# Editing a minibinder against an AraC family regulator

The target is an AraC family transcriptional regulator from Bacillaceae, or possibly one domain of it: MNYKIIQEEAFVIIGKGFRVSMENGENNKKIPLLWKESNQNGFSEALAKQAGDLGLLGVCLDFNHQENEFTYFIGAEKTTEHFLPDWELRKIPAATWAVFESIGPMPDTIQQVWKNIYSEWFPSTGYEHANGPEFESYSEGDPNSEDYRAEVWIPIIKK

The starting binder has 66 residues: KKYRLKLNGGRLDVIVDGELAERIIFPGAPSIFSSDKEFSLDDELDEDEEIIKNYFEKVIKPKLEN

A model of the two together, with the target as the first chain:
Amino acid sequence: MNYKIIQEEAFVIIGKGFRVSMENGENNKKIPLLWKESNQNGFSEALAKQAGDLGLLGVCLDFNHQENEFTYFIGAEKTTEHFLPDWELRKIPAATWAVFESIGPMPDTIQQVWKNIYSEWFPSTGYEHANGPEFESYSEGDPNSEDYRAEVWIPIIKK
Amino acid sequence: KKYRLKLNGGRLDVIVDGELAERIIFPGAPSIFSSDKEFSLDDELDEDEEIIKNYFEKVIKPKLEN
Repeated sequence: MNYKIIQEEAFVIIGKGFRVSMENGENNKKIPLLWKESNQNGFSEALAKQAGDLGLLGVCLDFNHQENEFTYFIGAEKTTEHFLPDWELRKIPAATWAVFESIGPMPDTIQQVWKNIYSEWFPSTGYEHANGPEFESYSEGDPNSEDYRAEVWIPIIKK
Repeated sequence: KKYRLKLNGGRLDVIVDGELAERIIFPGAPSIFSSDKEFSLDDELDEDEEIIKNYFEKVIKPKLEN
């Protein structure tokens, strides 16, 4: 499993957040629909025009343990002062990141990467999740391609 | 002690001798596991439950015992 450890300062993302339940796999049904709508209504294209080196981002943040919910944020790094009126700004805090490559067709490849992280990587390394935002970073190109590239970014601490 | 694990989406409850001892966001994309899980460590486990058990034993349990 290819991975690297990166220390990054806080950065700002722009886009739209959507409240999502984790009950009974509701997140698994809703998140693909959010992307489909974002691709169809021009939101993802507008984000891509100002995206930074990380491309488009799917960010999980604002976890609520009691309500079993989180915010799913579709966005990009803020690289301009000019953005649409209904877009939101969010701050990703400074963190040490474990960054994992996903090379292959979506969604199966990135889902297997996530499964391997919890089945193999965390148990073997002594790292722990830092309890901050986590995200996926998507390249352009054909998501059905065997060489399609995405990344998983997980905030970590060592103890 | 008797450990029981309850995964509800991304939330993992660790139950020790019938009482909630720890509540953790199970790290990762919310879609890692296909369904909610509840089991004892001594149960016959499916593939996903084995992953959760191993994560608990390697990552979570040592912290609870310190």

The binder's strands and loops meet the target around M22, H65 and N68, while its helix lies along the target's K115, Y118, S119 and F122. All structures and outcomes here are a computer model's predictions, not laboratory measurements. Each mutant is built on and compared with the reference, the best design so far.

1. I51H changes a binder helix residue that rests on target K115 and S119. The binder is now predicted to bind less readily. No reliable pose emerges, so one can only infer that a polar ring suits this spot less than isoleucine does. The starting design remains the reference.

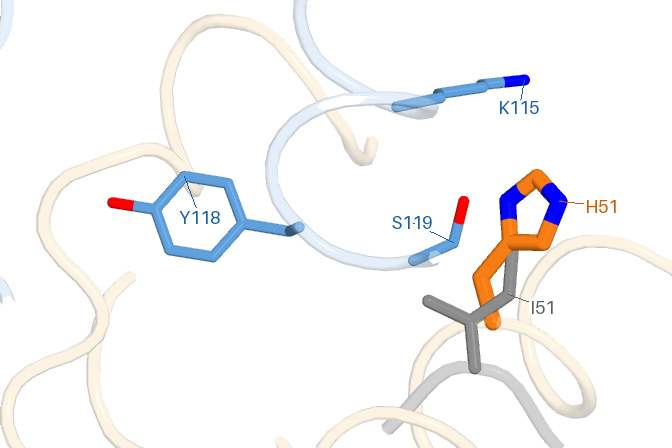
I51H beside target K115, Y118 and S119, with the old side chain gray, the new one orange and target residues blue. These views use one predicted model apiece and draw its polar contacts as dashes; some don't hold up in repeat predictions, and the text doesn't count them.

2. K2E alters a residue with no lasting target contact, and P30Y replaces a loop proline lying against target M22 and N27. Carrying both, the binder forms a much stronger predicted interaction and becomes the reference. Y30 meets target N27, N28 and I31, while E2 makes no steady contact. The larger ring plausibly covers more surface, though the edits are not separated here.

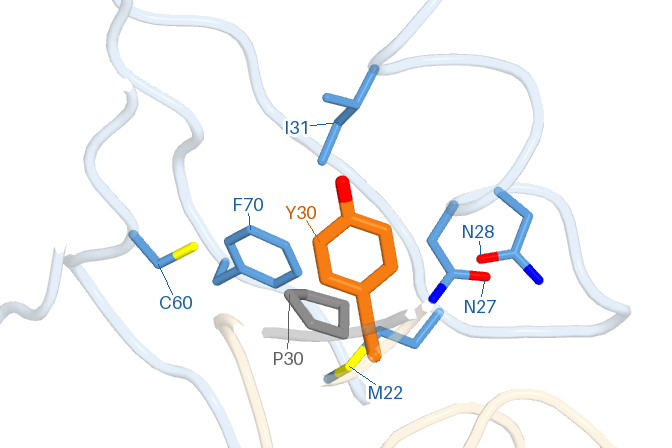
P30Y with target M22, N27, N28, I31, C60 and F70.

3. N8T changes a strand residue hydrogen-bonded to target E23 and N68, and S31R a loop residue grazing target N28 and Q111. Their predicted effect on binding is an improvement, and both are kept. The pose shifts, and T8 retains only the backbone bond to N68. R31 lies on target W114 and forms a salt bridge with target E136. Arginine's long, positively charged side chain suits such neighbors, although T8 may also contribute.

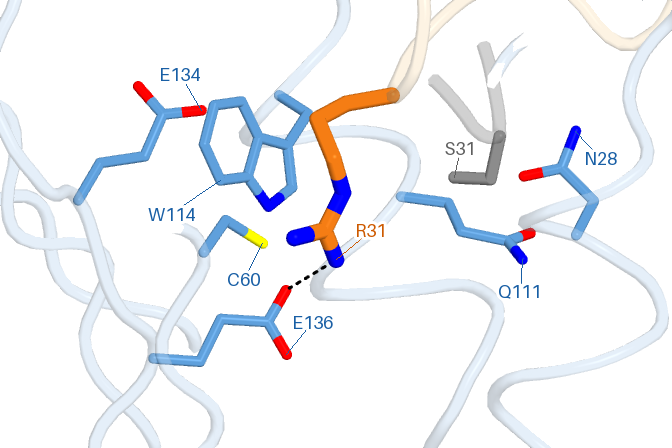
S31R with target N28, Q111, W114, E134 and E136.

4. G28K replaces a loop glycine that brushes target Y118, and V59A shortens a helix residue touching target F122. The binder is now expected to bind far less readily. K28 reaches target W114, A59 loses contact, and the shifted pose breaks backbone bonds to target N68. Either a crowded loop or lost hydrophobic packing could be responsible.

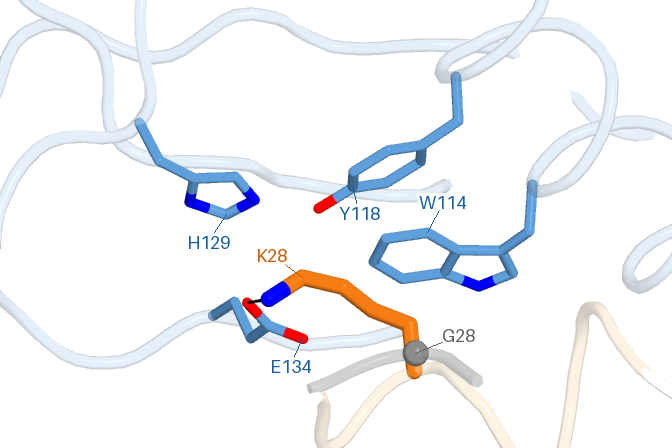
G28K with target W114, Y118, H129 and E134, the old binder laid onto the new pose.

5. Y30L replaces a tyrosine that, in the current reference, nestles among target M22, N27, C60, F63, F70 and E134. The modelled interaction is much weaker. Leucine keeps M22, F63, F70 and a backbone bond to N27, but loses C60 and the hydrogen bond to E134. This pocket seems to reward tyrosine's reach and hydroxyl as well as its hydrophobicity.

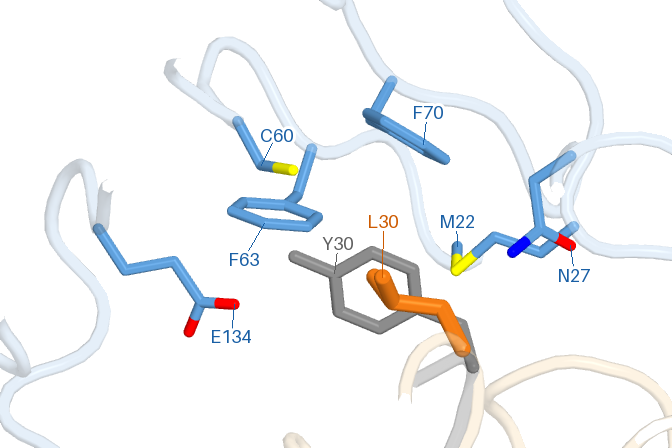
Y30L with target M22, N27, C60, F63, F70 and E134.

6. R31F replaces the arginine that lies on target W114 and pairs with target E136. The computed effect is a large reduction in binding. Phenylalanine touches both residues but cannot form a salt bridge, which suggests that packing alone is insufficient here.

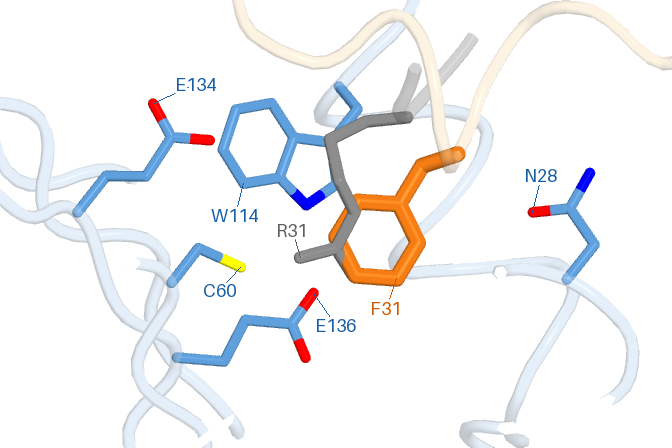
R31F with target N28, C60, W114, E134 and E136.

7. R11Q changes a strand arginine that hydrogen-bonds to the target backbone at H65 and Q66, and R31G removes the side chain meeting target W114 and E136. The binder is predicted to bind much less readily. Without a dependable pose, the cause stays uncertain, though both arginines may serve as anchors.

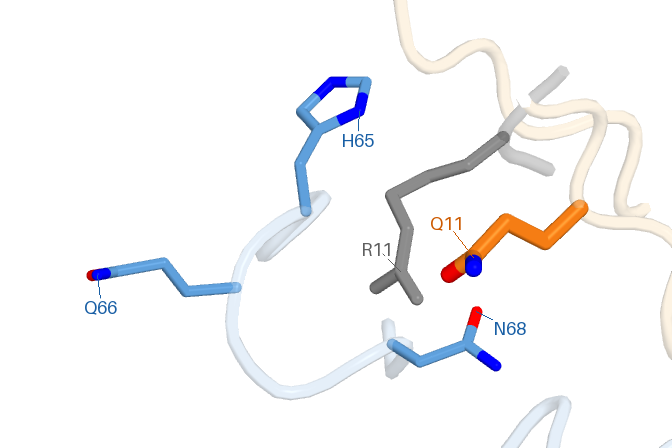
R11Q with target H65, Q66 and N68.

8. G9H replaces a loop glycine skimming target M22 and N68, and I25V trims a strand residue resting on target H65. The expected interaction is far weaker. H9 gains contacts with target M22, N24 and G25, and V25 touches M22 and H65, but binder T8 and G10 lose their backbone bonds to N68. The new contacts may come at the cost of strand alignment.

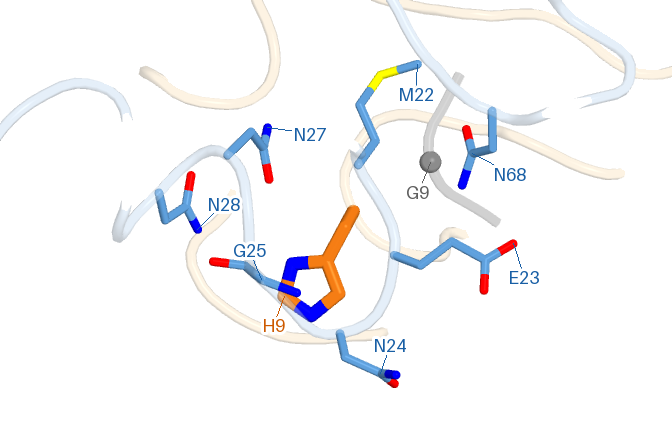
G9H with target M22, E23, N24, G25, N27, N28 and N68.

9. Y30P restores the original proline in place of the tyrosine spanning the target pocket from M22 to E134. The predicted effect is a sharp reduction in binding. Proline keeps target M22, N27 and F70 but misses C60, F63 and E134. Since E2 is still present, this supports the tyrosine as the main source of mutant 2's gain.

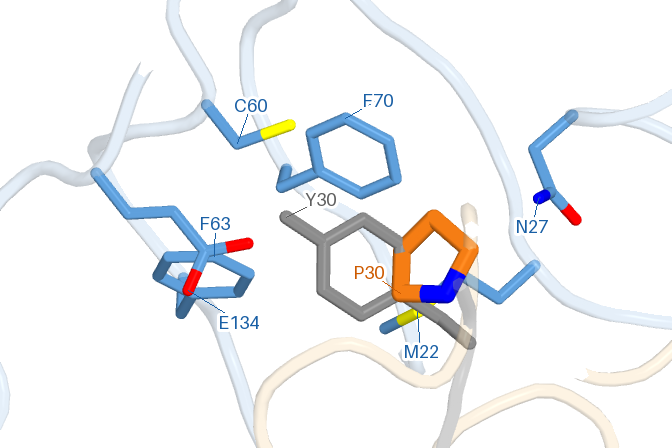
Y30P with target M22, N27, C60, F63, F70 and E134.

10. G10V replaces a glycine whose backbone bonds to target N68, and K58F a helix lysine touching target P123. In the model, the binder now binds far less readily. Both contacts survive and V10 adds target M22 and F63, but binder T8 loses its bond to N68 and binder Y30 loses F63. Valine may crowd its neighbors, although F58 cannot be ruled out.

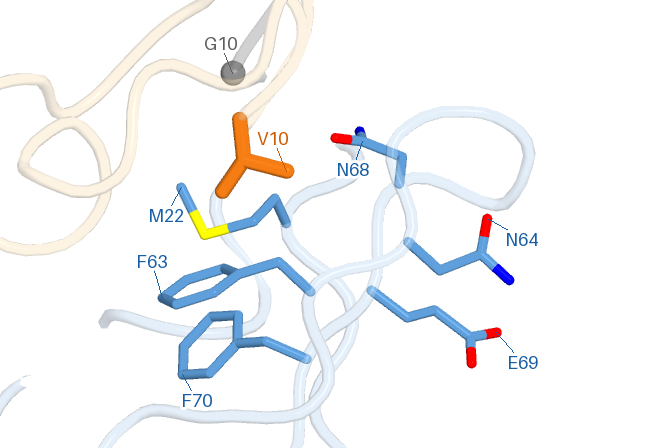
G10V with target M22, F63, N64, N68, E69 and F70.

11. Y30A removes the ring from the target pocket, and D36N neutralizes a loop aspartate hydrogen-bonded to target N24. The computed interaction is much weaker. A30 touches only target M22, and N36 scarcely reaches N24. An emptied pocket fits the other substitutions at position 30, but D36N may add to the loss.

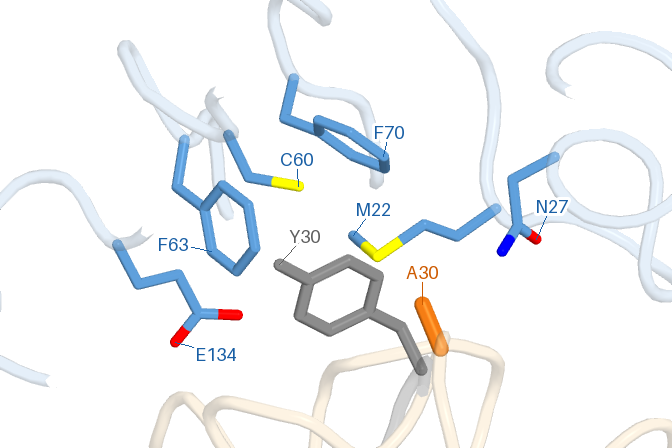
Y30A with target M22, N27, C60, F63, F70 and E134.

12. R31I and D48N replace residues that form salt bridges with target E136 and K115, respectively. The predicted effect is a reduction in binding. The pose shifts, leaving binder I31 just grazing target Q111 and N48 just grazing K115. Losing the charge pairs is a likely cause, though their shares are unknown.

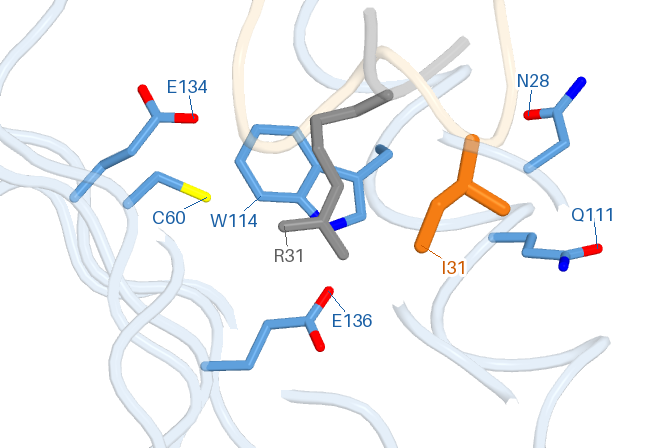
R31I with target N28, C60, Q111, W114, E134 and E136.

13. P27A changes a loop proline against target H129, and Y55K a helix tyrosine against target Y118. The binder is expected to bind much less readily. A27 keeps H129 and adds a backbone bond to Y118, whereas K55 has no lasting contact. Lost aromatic packing may explain the result, as may a more flexible loop.

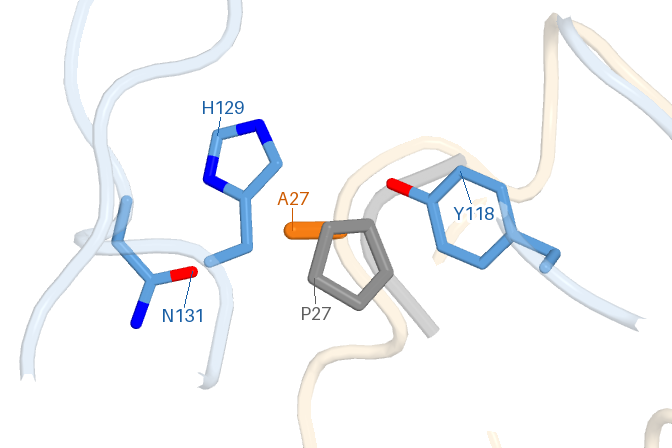
P27A with target Y118, H129 and N131.

14. R11D reverses the charge of the arginine bonded to target H65 and Q66, while D36N again changes the partner of target N24. The modelled interaction is far weaker. N36 preserves the aspartate's contacts this time, but D11 hardly reaches H65. Suspicion therefore falls on position 11, where aspartate cannot donate arginine's side-chain hydrogen bonds.

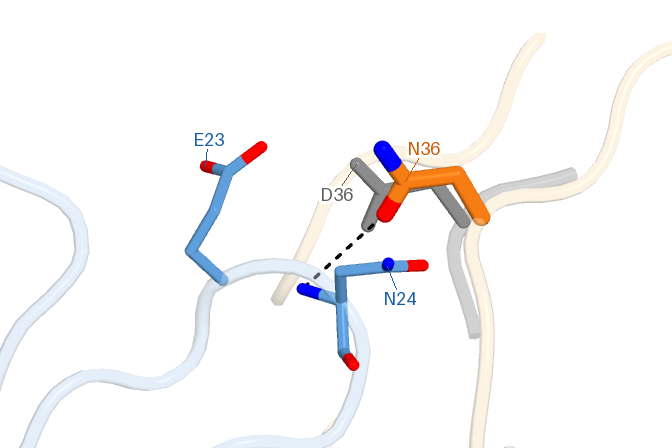
D36N with target E23 and N24.

15. I24F enlarges a strand residue with no steady target contact. The predicted effect on binding is an improvement, and this mutant becomes the reference. F24 also stays clear of the target, and binder D48 loses its salt bridge to target K115. The contacts do not explain the gain, which might arise within the binder's own fold.

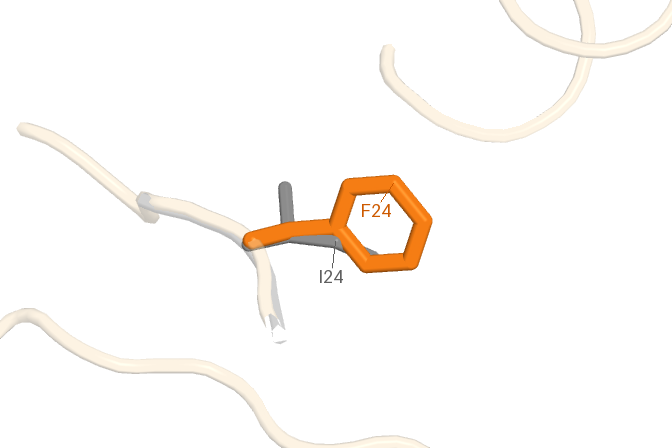
I24F, with no target residue close enough to be drawn.

16. P27F replaces the proline against target H129, and R31F the arginine meeting target W114 and E136. The predicted interaction is much weaker. F27 spreads over target F63, H129 and N131, and F31 touches target C60 and W114, but the salt bridge to E136 disappears. As in mutant 6, added aromatic surface apparently fails to make up for it.

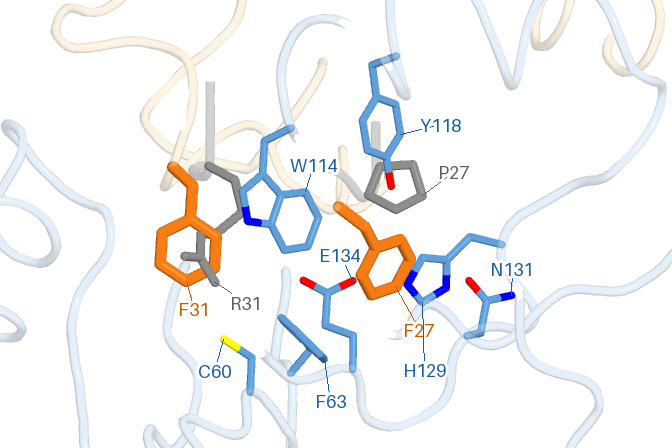
R31F and P27F with target C60, F63, W114, Y118, H129, N131 and E134.

The best design is mutant 15, which carries K2E, N8T, I24F, P30Y and S31R. It has a confidently modelled interface and is predicted to bind far better than the start: KEYRLKLTGGRLDVIVDGELAERFIFPGAYRIFSSDKEFSLDDELDEDEEIIKNYFEKVIKPKLEN

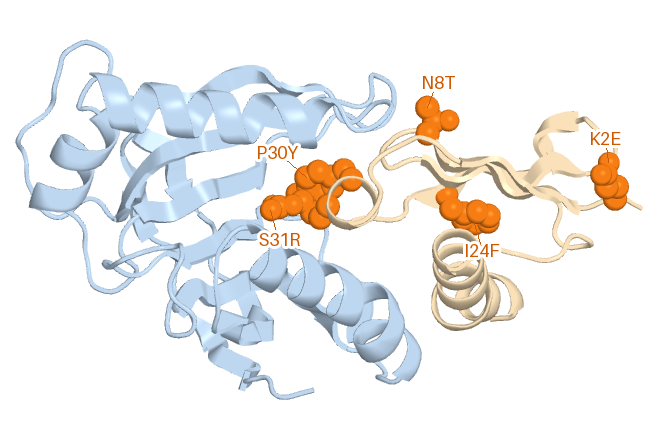
The final complex, with the target pale blue, the binder pale orange and side chains differing from the start as orange spheres.

The predictions most clearly favor two binder loop residues: tyrosine at 30, filling the target's hydrophobic pocket and hydrogen-bonding to its E134, and arginine at 31, spanning target W114 and E136. Along the helix they favor a hydrophobic side chain at 51, against target K115 and S119. Phenylalanine at 24 helps for reasons that remain unclear.

Paired edits suggest, less firmly, keeping binder R11 for the target backbone at H65 and Q66, Y55 and V59 for target Y118 and F122, and glycines at 9, 10 and 28. The predictions argue against shrinking position 30, removing the charge at 31, or adding bulk that disturbs the backbone bonds to target N68.